# A minibinder against the DUF6108 family protein from Bacteroides

Target sequence: MKKILFFLFCLLAVTTHAYAQSGMNVAPVFGKTTLGKGQKEIIIKGRELKPYNLEYFRSQTLKTTPGQRDAIEKLVKADGQEAADKEIGTIGGHIYYAFYCFRKTDGSYSYLFYRNNTLRNRKSQEITLIYMEGHATLEQLKKMFN

Starting binder: DPEVKKLHIEKSFAKIRFAMSGGEKDKEAQNKIAEAAKEIVEKIKDVEEKRKYVESLEHKLDPYFGYKKMTPKAKKALAEARQILAESQ

This is the structural model for those sequences.
């Protein structure tokens, strides 16, 4: 009985951690991915985020093939359909950057930033994904960028 | 390491800022086109030429097919141009 209860608790804990980006189509791209070498990930959750009014920050830089970039772009487009607010720039019919705001049920926000640097630099194979959560409004966050 | 984390956050924000600077130029371009649109559409006398201008304006002000919100000025200009065209037909 105790082992069954512990196992159920671990399952709940795993599902809550695994769904930090829950409901997002790009979620499989984050973390350890099958994209192989060249992926770099940084996760920040602590006091370093307080000046930005954020509680979670996750960044990935990916070296990608053209096929991988197309697949990621498709997921980013799908996430944009659900965004409460979005900004998108395109080059040649492809998304160069996207910045999405999602309103969470607890009244806080989540954000996705995507950039395909290969569209402005032919030598680049780089895709950037940045996911953030917190109480920073879009206006506050834009001031921090500028 | 707190300092490394802070540097990474700032580098990431710089990437966002750099990418989004092109988006502000798009808004500025839309607003400049919008500012001239009403006067231009009013001065075109031929209805077919006026229709072609309004179609071109639609393409210039909504080039992302709804992916990007038009500015308030661009929305107003397009609505006014369509009304002027309708009154000419």

All structures and binding outcomes here were predicted by computer, and none was measured.

## The middle of helix 1

Trial 1 made the replacements F13I, I16L and M20Y in the binder's first helix. F13 had rested against target Y52, M144 and F145, I16 against target F113, I130 and F145, and M20 against target Y97, F99 and F145. Predicted binding was weaker than for the starting design, which served as the baseline until a variant outperformed it. The variant could not be placed reliably on the target. All the new side chains could make hydrophobic contacts, so their shapes were perhaps the problem.

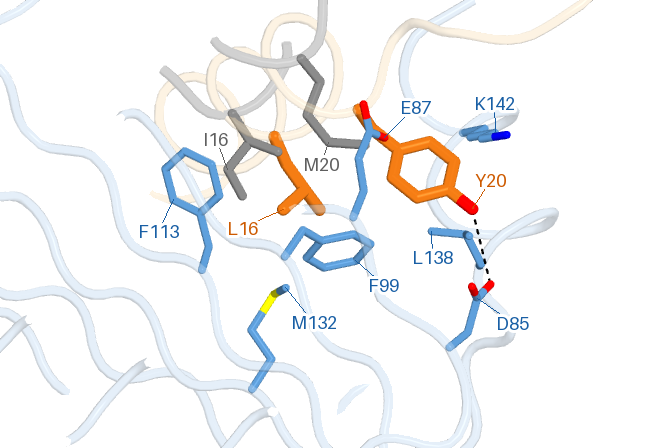
Binder M20Y and I16L, with old side chains in gray and new ones in orange, near target F99, F113 and M132 in blue. Throughout, dashed lines are the polar contacts of just the one model drawn; the discussion ignores those that don't recur across predictions.

Trial 2 combined P2H, I16V and Y67Q. P2 had touched target E48, I16 the hydrophobic patch around target F113, and Y67 target I88. The set was predicted to be tolerated, with no gain, so the baseline stayed. In a shifted pose, H2 hydrogen-bonded to target R47 and E48, the shorter V16 lost target I130, and Q67 had no lasting partner. New polar contacts may have offset the lost packing.

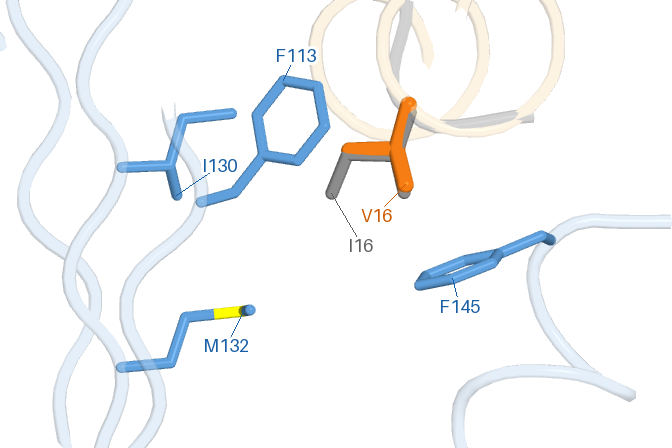
Binder I16V beside target F113, I130, M132 and F145.

Trial 3 introduced K15Y, I16Y and R17Q. K15 had lain near the similarly charged target R115, I16 had faced target F113, and R17 had hydrogen-bonded to the backbone of target F145. The variant underperformed in silico and gave no dependable pose. Any relief of charge repulsion was possibly outweighed by losing that bond or by pushing a bulky tyrosine, with its polar hydroxyl, into the hydrophobic patch.

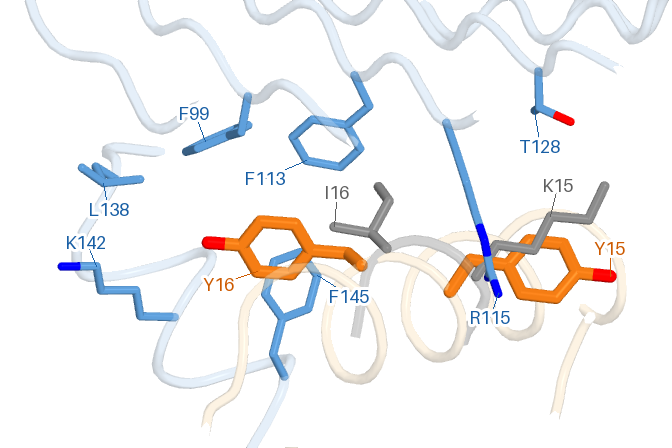
Binder I16Y and K15Y near target F99, F113, R115 and F145.

Trial 4 tested K5L, F13Y and F18L. K5 had lain along target I44 and E48, F13 had met target Y52, M144 and F145, and F18 had only grazed target Y96, R115 and R120. This design was predicted to bind worse, and its contacts were uncertain. Burying a hydroxyl at position 13 without a partner could have been costly, though either leucine may have contributed.

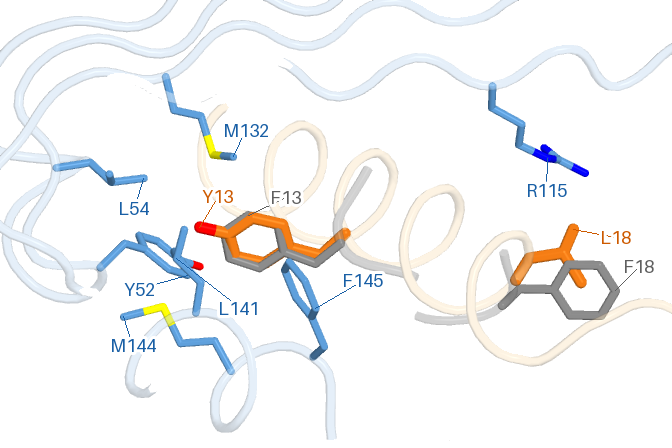
Binder F13Y and F18L with target Y52, R115, M144 and F145.

## The end of helix 1 and the flanking contacts

Trial 5 brought in R17N, M20P and Y64E. R17 and M20 had both contacted target F145, while Y64, on helix 3, had touched target T90. The combination was predicted to be damaging, and no trustworthy complex emerged. Proline lacks the backbone hydrogen that helical bonding uses, so distortion of helix 1 was a plausible cause.

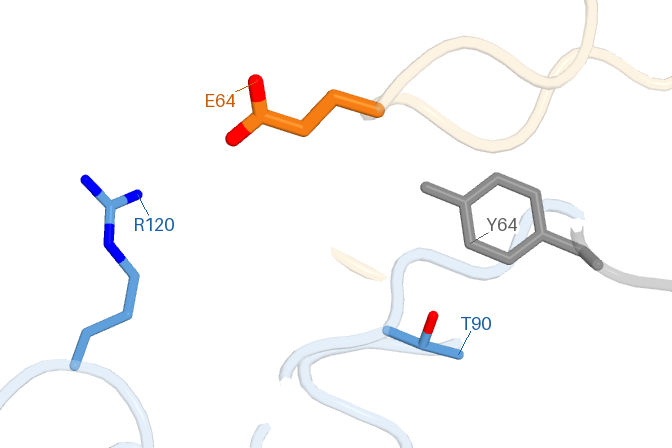
Binder Y64E near target T90 and R120, with the variant overlaid on the baseline pose.

Trial 6 made H8R, R17Y and M20S. H8 had leaned on target I42, R17 had bonded to the backbone of target F145, and M20 had lain among target Y97, F99 and F145. Predicted binding was weaker, with the binder's position unresolved. A small, polar serine probably could not cover those aromatic rings as methionine had, although its effect was not isolated.

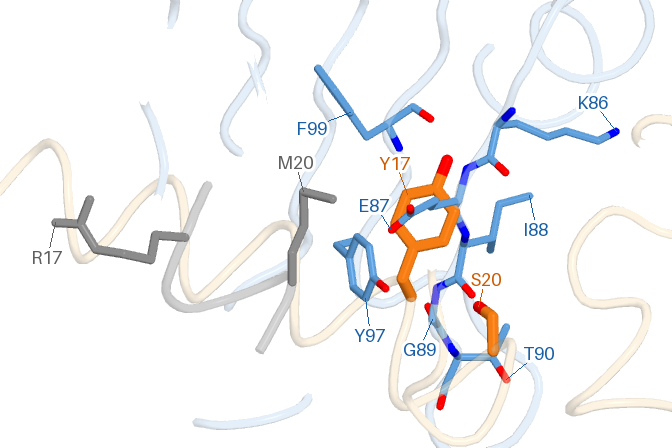
Binder M20S and R17Y near target E87, Y97 and F99, with the variant overlaid on the baseline pose.

Trial 7 joined K6N, F13M and Y67F. K6 had brushed target Y52, F13 had sat against that ring and target M144 and F145, and Y67 had touched target I88. The variant was predicted to bind worse and lacked a reliable pose. A flexible methionine may have been a poor substitute for a flat ring between aromatic neighbours.

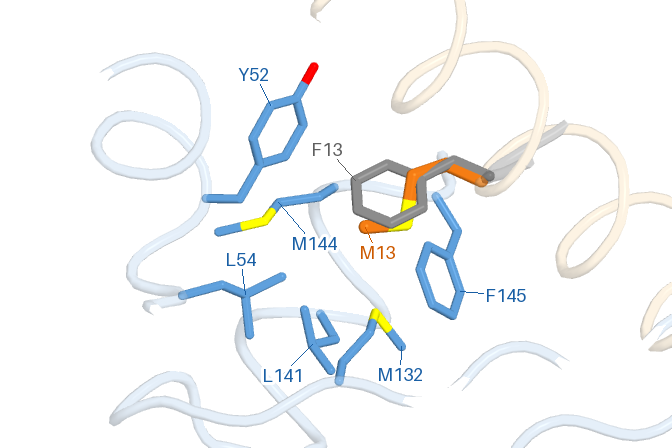
Binder F13M among target Y52, L54, M144 and F145.

Trial 8 tried S12A, Y64N and K68S. S12 had faced target F57 and Y64 target T90, while K68 had no consistent partner. Predicted binding was essentially unchanged, and the replacements were not kept. A12 reached target I130 as well as F57, N64 only skimmed target T90 through G93, and S68 remained free. Binder M20 also lost target F145. Alanine, small and nonpolar, plausibly suited its surroundings and balanced these losses.

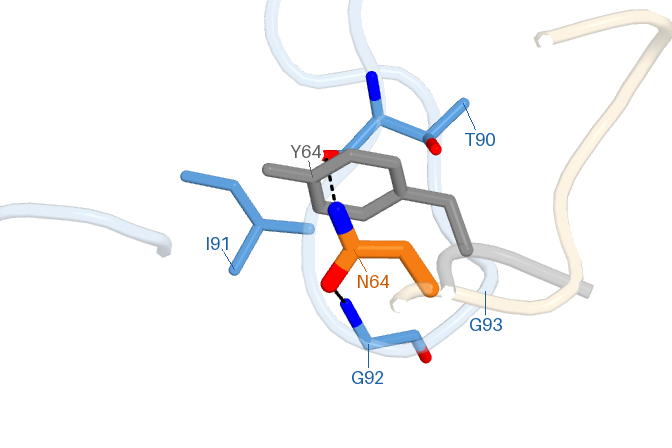
Binder Y64N near target T90, I91, G92 and G93, with the old binder overlaid on the new pose.

## Along the hydrophobic face of helix 1

Trial 9 combined I9V, F13M and I16V. I9 had contacted target I44, E48, L49 and Y52, while F13 and I16 had shared target F145. The design underperformed in silico, and its interface could not be defined. I16V had been tolerated in trial 2, so suspicion fell on the other replacements, or on the cumulative trimming of one helical face.

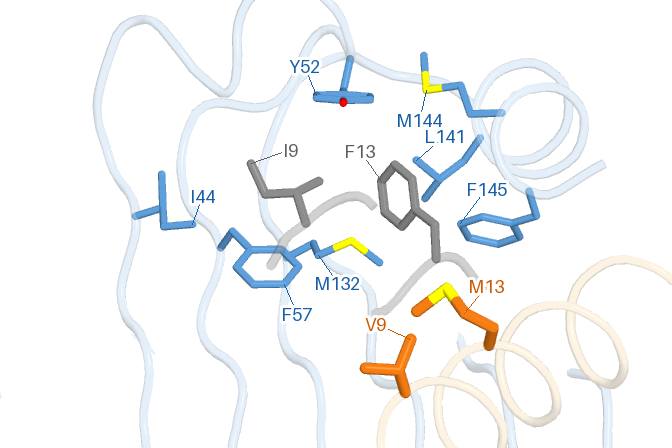
Binder F13M and I9V near target I44, Y52 and F145, with the variant overlaid on the baseline pose.

Trial 10 introduced P2V, E10K and S12F. P2 had touched target E48, E10 had just reached target Y52, and S12 had sat against target F57. The set was predicted to be damaging and yielded no convincing arrangement. Alanine had been accepted at position 12, so phenylalanine may simply have been too large, although the charge reversal at position 10 was another candidate.

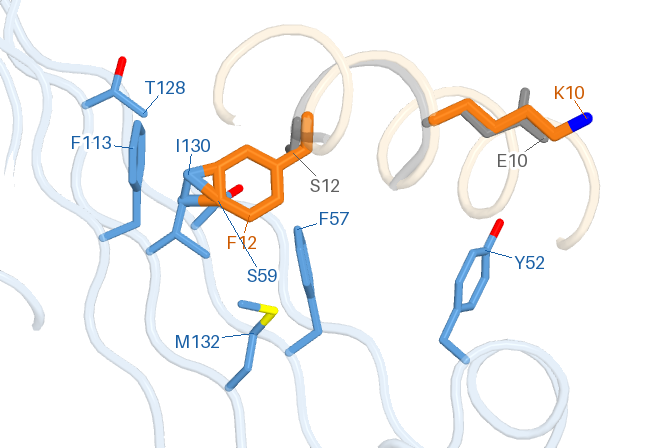
Binder S12F and E10K with target Y52, F57 and I130.

Trial 11 tested I16Y, A19V and Y67F. I16 had faced the patch around target F113, A19 had nestled against target Y96, Y97, F113 and R115, and Y67 had met target I88. Predicted binding was weaker, with no clear pose. Tyrosine at 16 may again have crowded the patch, and valine is both wider than alanine and less suited to a helix.

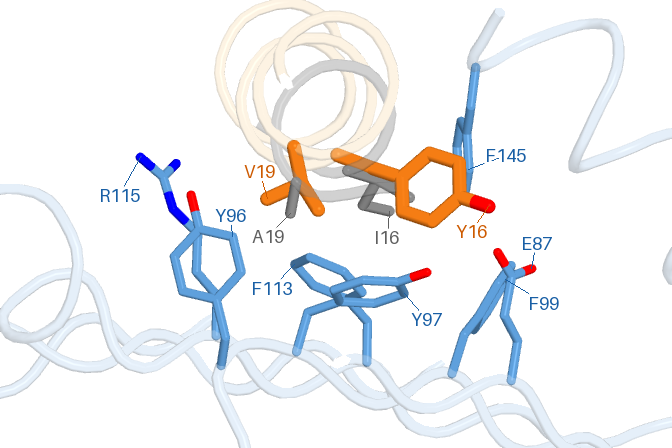
Binder I16Y and A19V near target Y96, Y97, F113 and R115.

Trial 12 made I16V, M20L and K27R. I16 and M20 had covered the aromatic surface around target F99, F113 and F145, and K27, on helix 2, had grazed target E87. The variant was predicted to bind worse, and its placement was uncertain. With I16V tolerated earlier and K27R conserving a peripheral charge, the likeliest explanation was that branched leucine fitted less well than slender methionine.

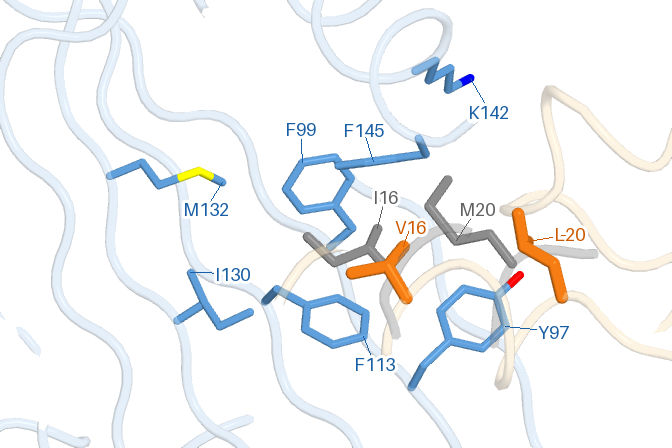
Binder M20L and I16V with target Y97, F99, F113 and F145.

## The rim near target R115 and E87

Trial 13 brought together K15D, F18A and K27R. K15 had lain against target R115, while F18 had lightly touched target Y96, R115 and R120, and K27 target E87. The set was predicted to be tolerated but was not adopted. Aspartate could in principle attract target R115, but the modelled pose was too uncertain for contacts to explain the result.

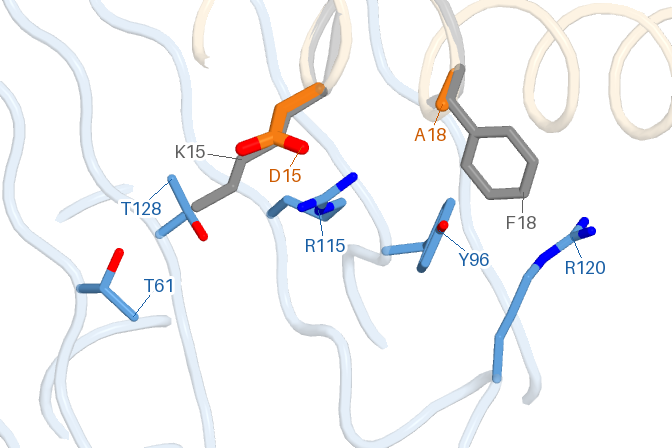
Binder K15D and F18A near target Y96, R115 and R120.

Trial 14 tried I16V, K27Y and Y67N. I16 had contacted target F113, I130 and F145, K27 had brushed target E87, and Y67 had rested on target I88. Predicted binding stayed about level, leaving the baseline in place. The pose shifted, V16 again lost target I130, and neither Y27 nor N67 held a contact. Together with trial 2, this suggested that the contact with target I88 was dispensable.

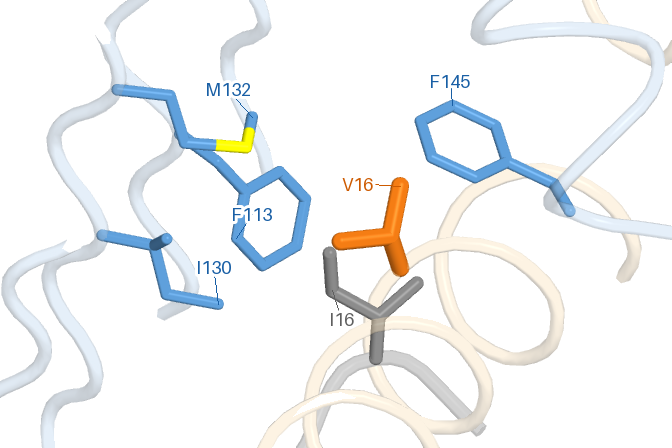
Binder I16V facing target F113, I130, M132 and F145.

## Helix 3 alongside helix 1

Trial 15 introduced H8F, K60Q and P63R. H8 had leaned on target I42, whereas K60 and P63, both in helix 3, had no lasting target contacts. The variant was predicted to bind far better and became the baseline, carrying all three replacements forward.

In a shifted pose, F8 kept target I42 and Q60 grazed target K40. R63 lay against target S124 and E126 and made backbone hydrogen bonds to target N117 and N121. Elsewhere, binder K32 bonded to the backbone of target N146, the backbone of binder D62 bonded to target N121, and binder Y64 met target R115. Helix 1 gave up some contacts, including the R17 hydrogen bond and M20's contact with target F145. Removing proline may have let helix 3 engage the target loop around N121, and phenylalanine probably suited the nonpolar target I42, but no replacement was tested alone.

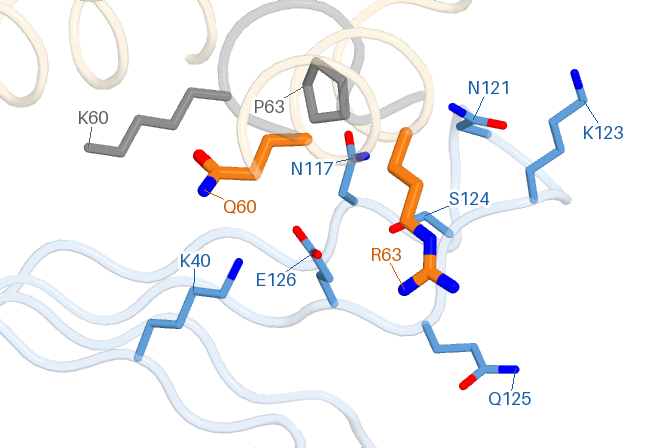
Binder P63R and K60Q near target K40, N117, N121, S124 and E126, with the old binder overlaid on the new pose.

Trial 16 made F8W, I16M and E24D. F8 had rested on target I42, I16 on target F113, I130 and F145, and E24 had only brushed target R120. Predicted binding was far stronger, and all three replacements entered the baseline.

W8 stayed on target I42 and D24 had no steady partner, while M16 kept isoleucine's contacts and added target M132. Binder M20 regained target F145, H59 reached target K37, and Q60 bonded to the backbone of target G38, although R63 lost its bond to target N121. A long, unbranched methionine may have reached into the patch in a way that valine, leucine and the bulky tyrosine could not. The larger ring at position 8 could also have contributed.

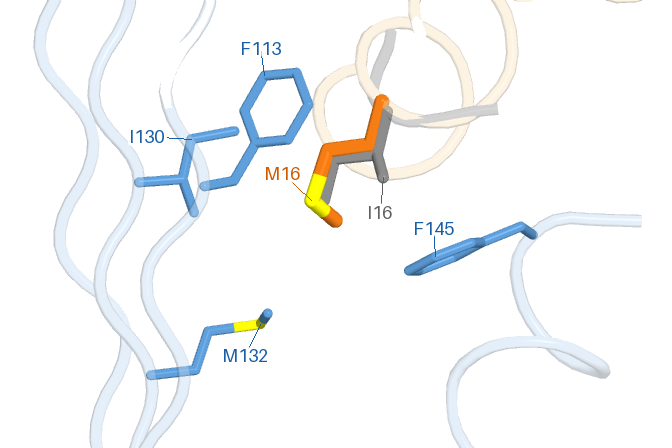
Binder I16M beside target F113, I130, M132 and F145.

Trial 17 combined A19R, G22A and E49V. A19 had sat against target F113 and R115, G22 had skimmed target R120, and E49 had formed a salt bridge with target K40. The design was predicted to bind far worse and could not be positioned with confidence. Arginine probably brought too much bulk and a repelling charge next to target R115, while valine could not preserve the salt bridge.

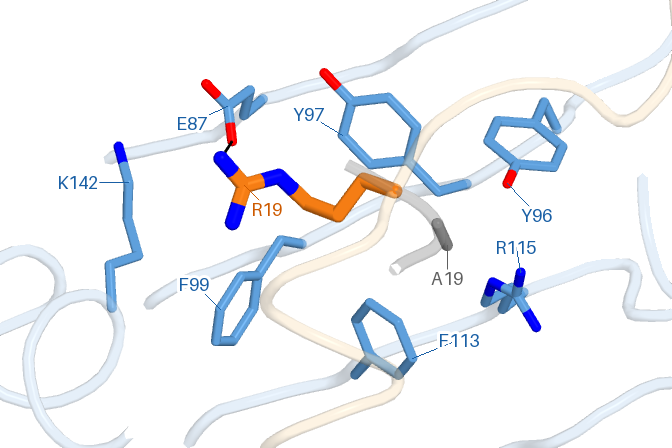
Binder A19R near target Y96, Y97, F113 and R115.

Trial 18 tested S56L, R63A and Y64F. S56 had touched target G38, R63 had stretched along target K123, S124 and E126 with a backbone hydrogen bond to S124, and Y64 had contacted target R115 and N117. The variant underperformed the baseline in silico. L56 added target K40, but A63 retained only target E126, and F64 lost target N117 while keeping its backbone bond to R115. Reduced coverage of this polar region probably outweighed the gains, which included a salt bridge from binder D24 to target R120.

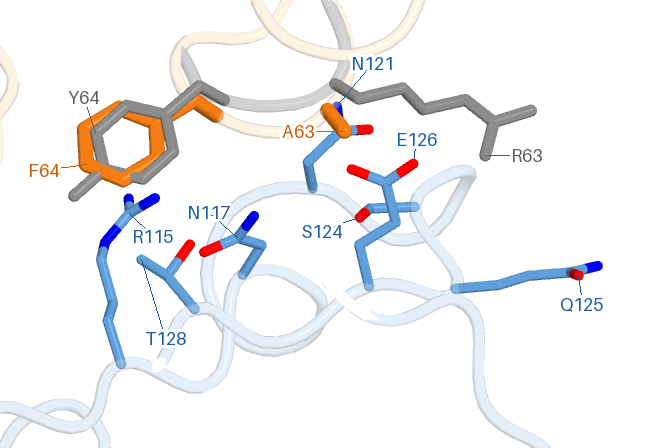
Binder R63A and Y64F with target R115, N117, S124 and E126.

Trial 19 paired I9L with the same S56L and R63A. I9 had contacted target I44, L49 and Y52, S56 target G38, and R63 target K123, S124 and E126. Predicted binding was far weaker. L9 added target E48 and F57, L56 moved to target K40, and A63 made only a backbone bond to target N121. Meanwhile, binder E10 lost its hydrogen bond and packing with target Y52, and F13 lost target M144. The larger drop than in trial 18 suggested that leucine disturbed its neighbours despite its own new contacts, although the two variants also differed at position 64.

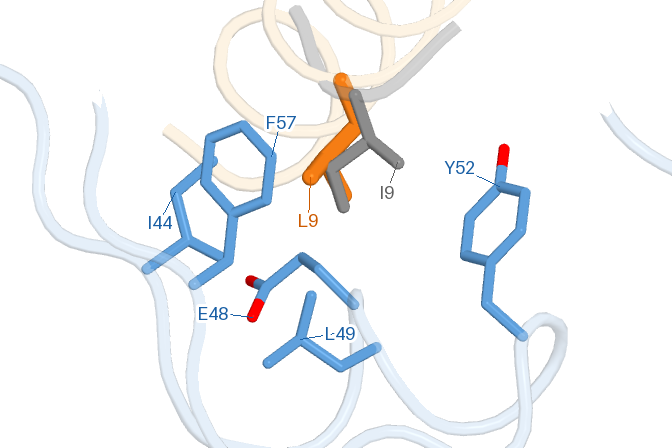
Binder I9L among target I44, E48, L49, Y52 and F57.

## The whole interface

The best design came from trial 16. It carried H8W, I16M, E24D, K60Q and P63R relative to the start, had a confidently modelled interface, and was predicted to bind far better than the starting binder.

Final binder: DPEVKKLWIEKSFAKMRFAMSGGDKDKEAQNKIAEAAKEIVEKIKDVEEKRKYVESLEHQLDRYFGYKKMTPKAKKALAEARQILAESQ

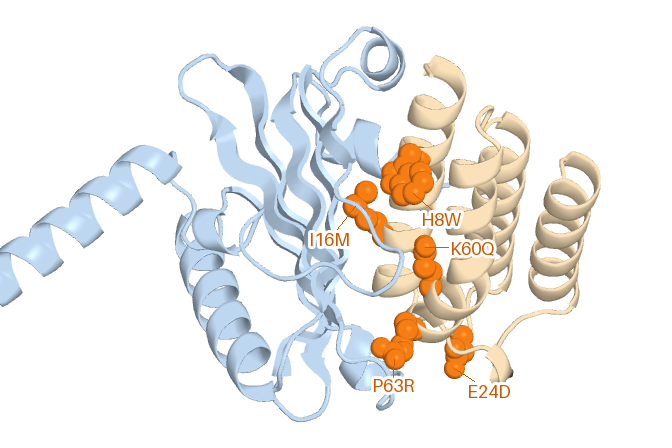
The final complex, with the target in pale blue, the binder in pale orange and the side chains that differ from the start as orange spheres.

The predictions favored a closely fitted hydrophobic face on helix 1. That meant a large aromatic at binder position 8 over target I42, isoleucine at 9 and phenylalanine at 13 around target Y52, and flexible methionines at 16 and 20 across target F99, F113, M132 and F145. Positions 12 and 19 did best with small side chains.

Beside that face, they favored polar contacts from helix 3: glutamate at 49 opposite target K40, glutamine at 60 near target G38, arginine rather than proline or alanine at 63 along target K123, S124 and E126, and tyrosine at 64 against target R115 and N117.

They argued against replacing binder F13 or M20, putting leucine at 9 or tyrosine at 16, adding bulk at 12 or 19, and introducing proline into helix 1. Because every trial changed several residues together, each of these preferences remained an inference from the combinations tried.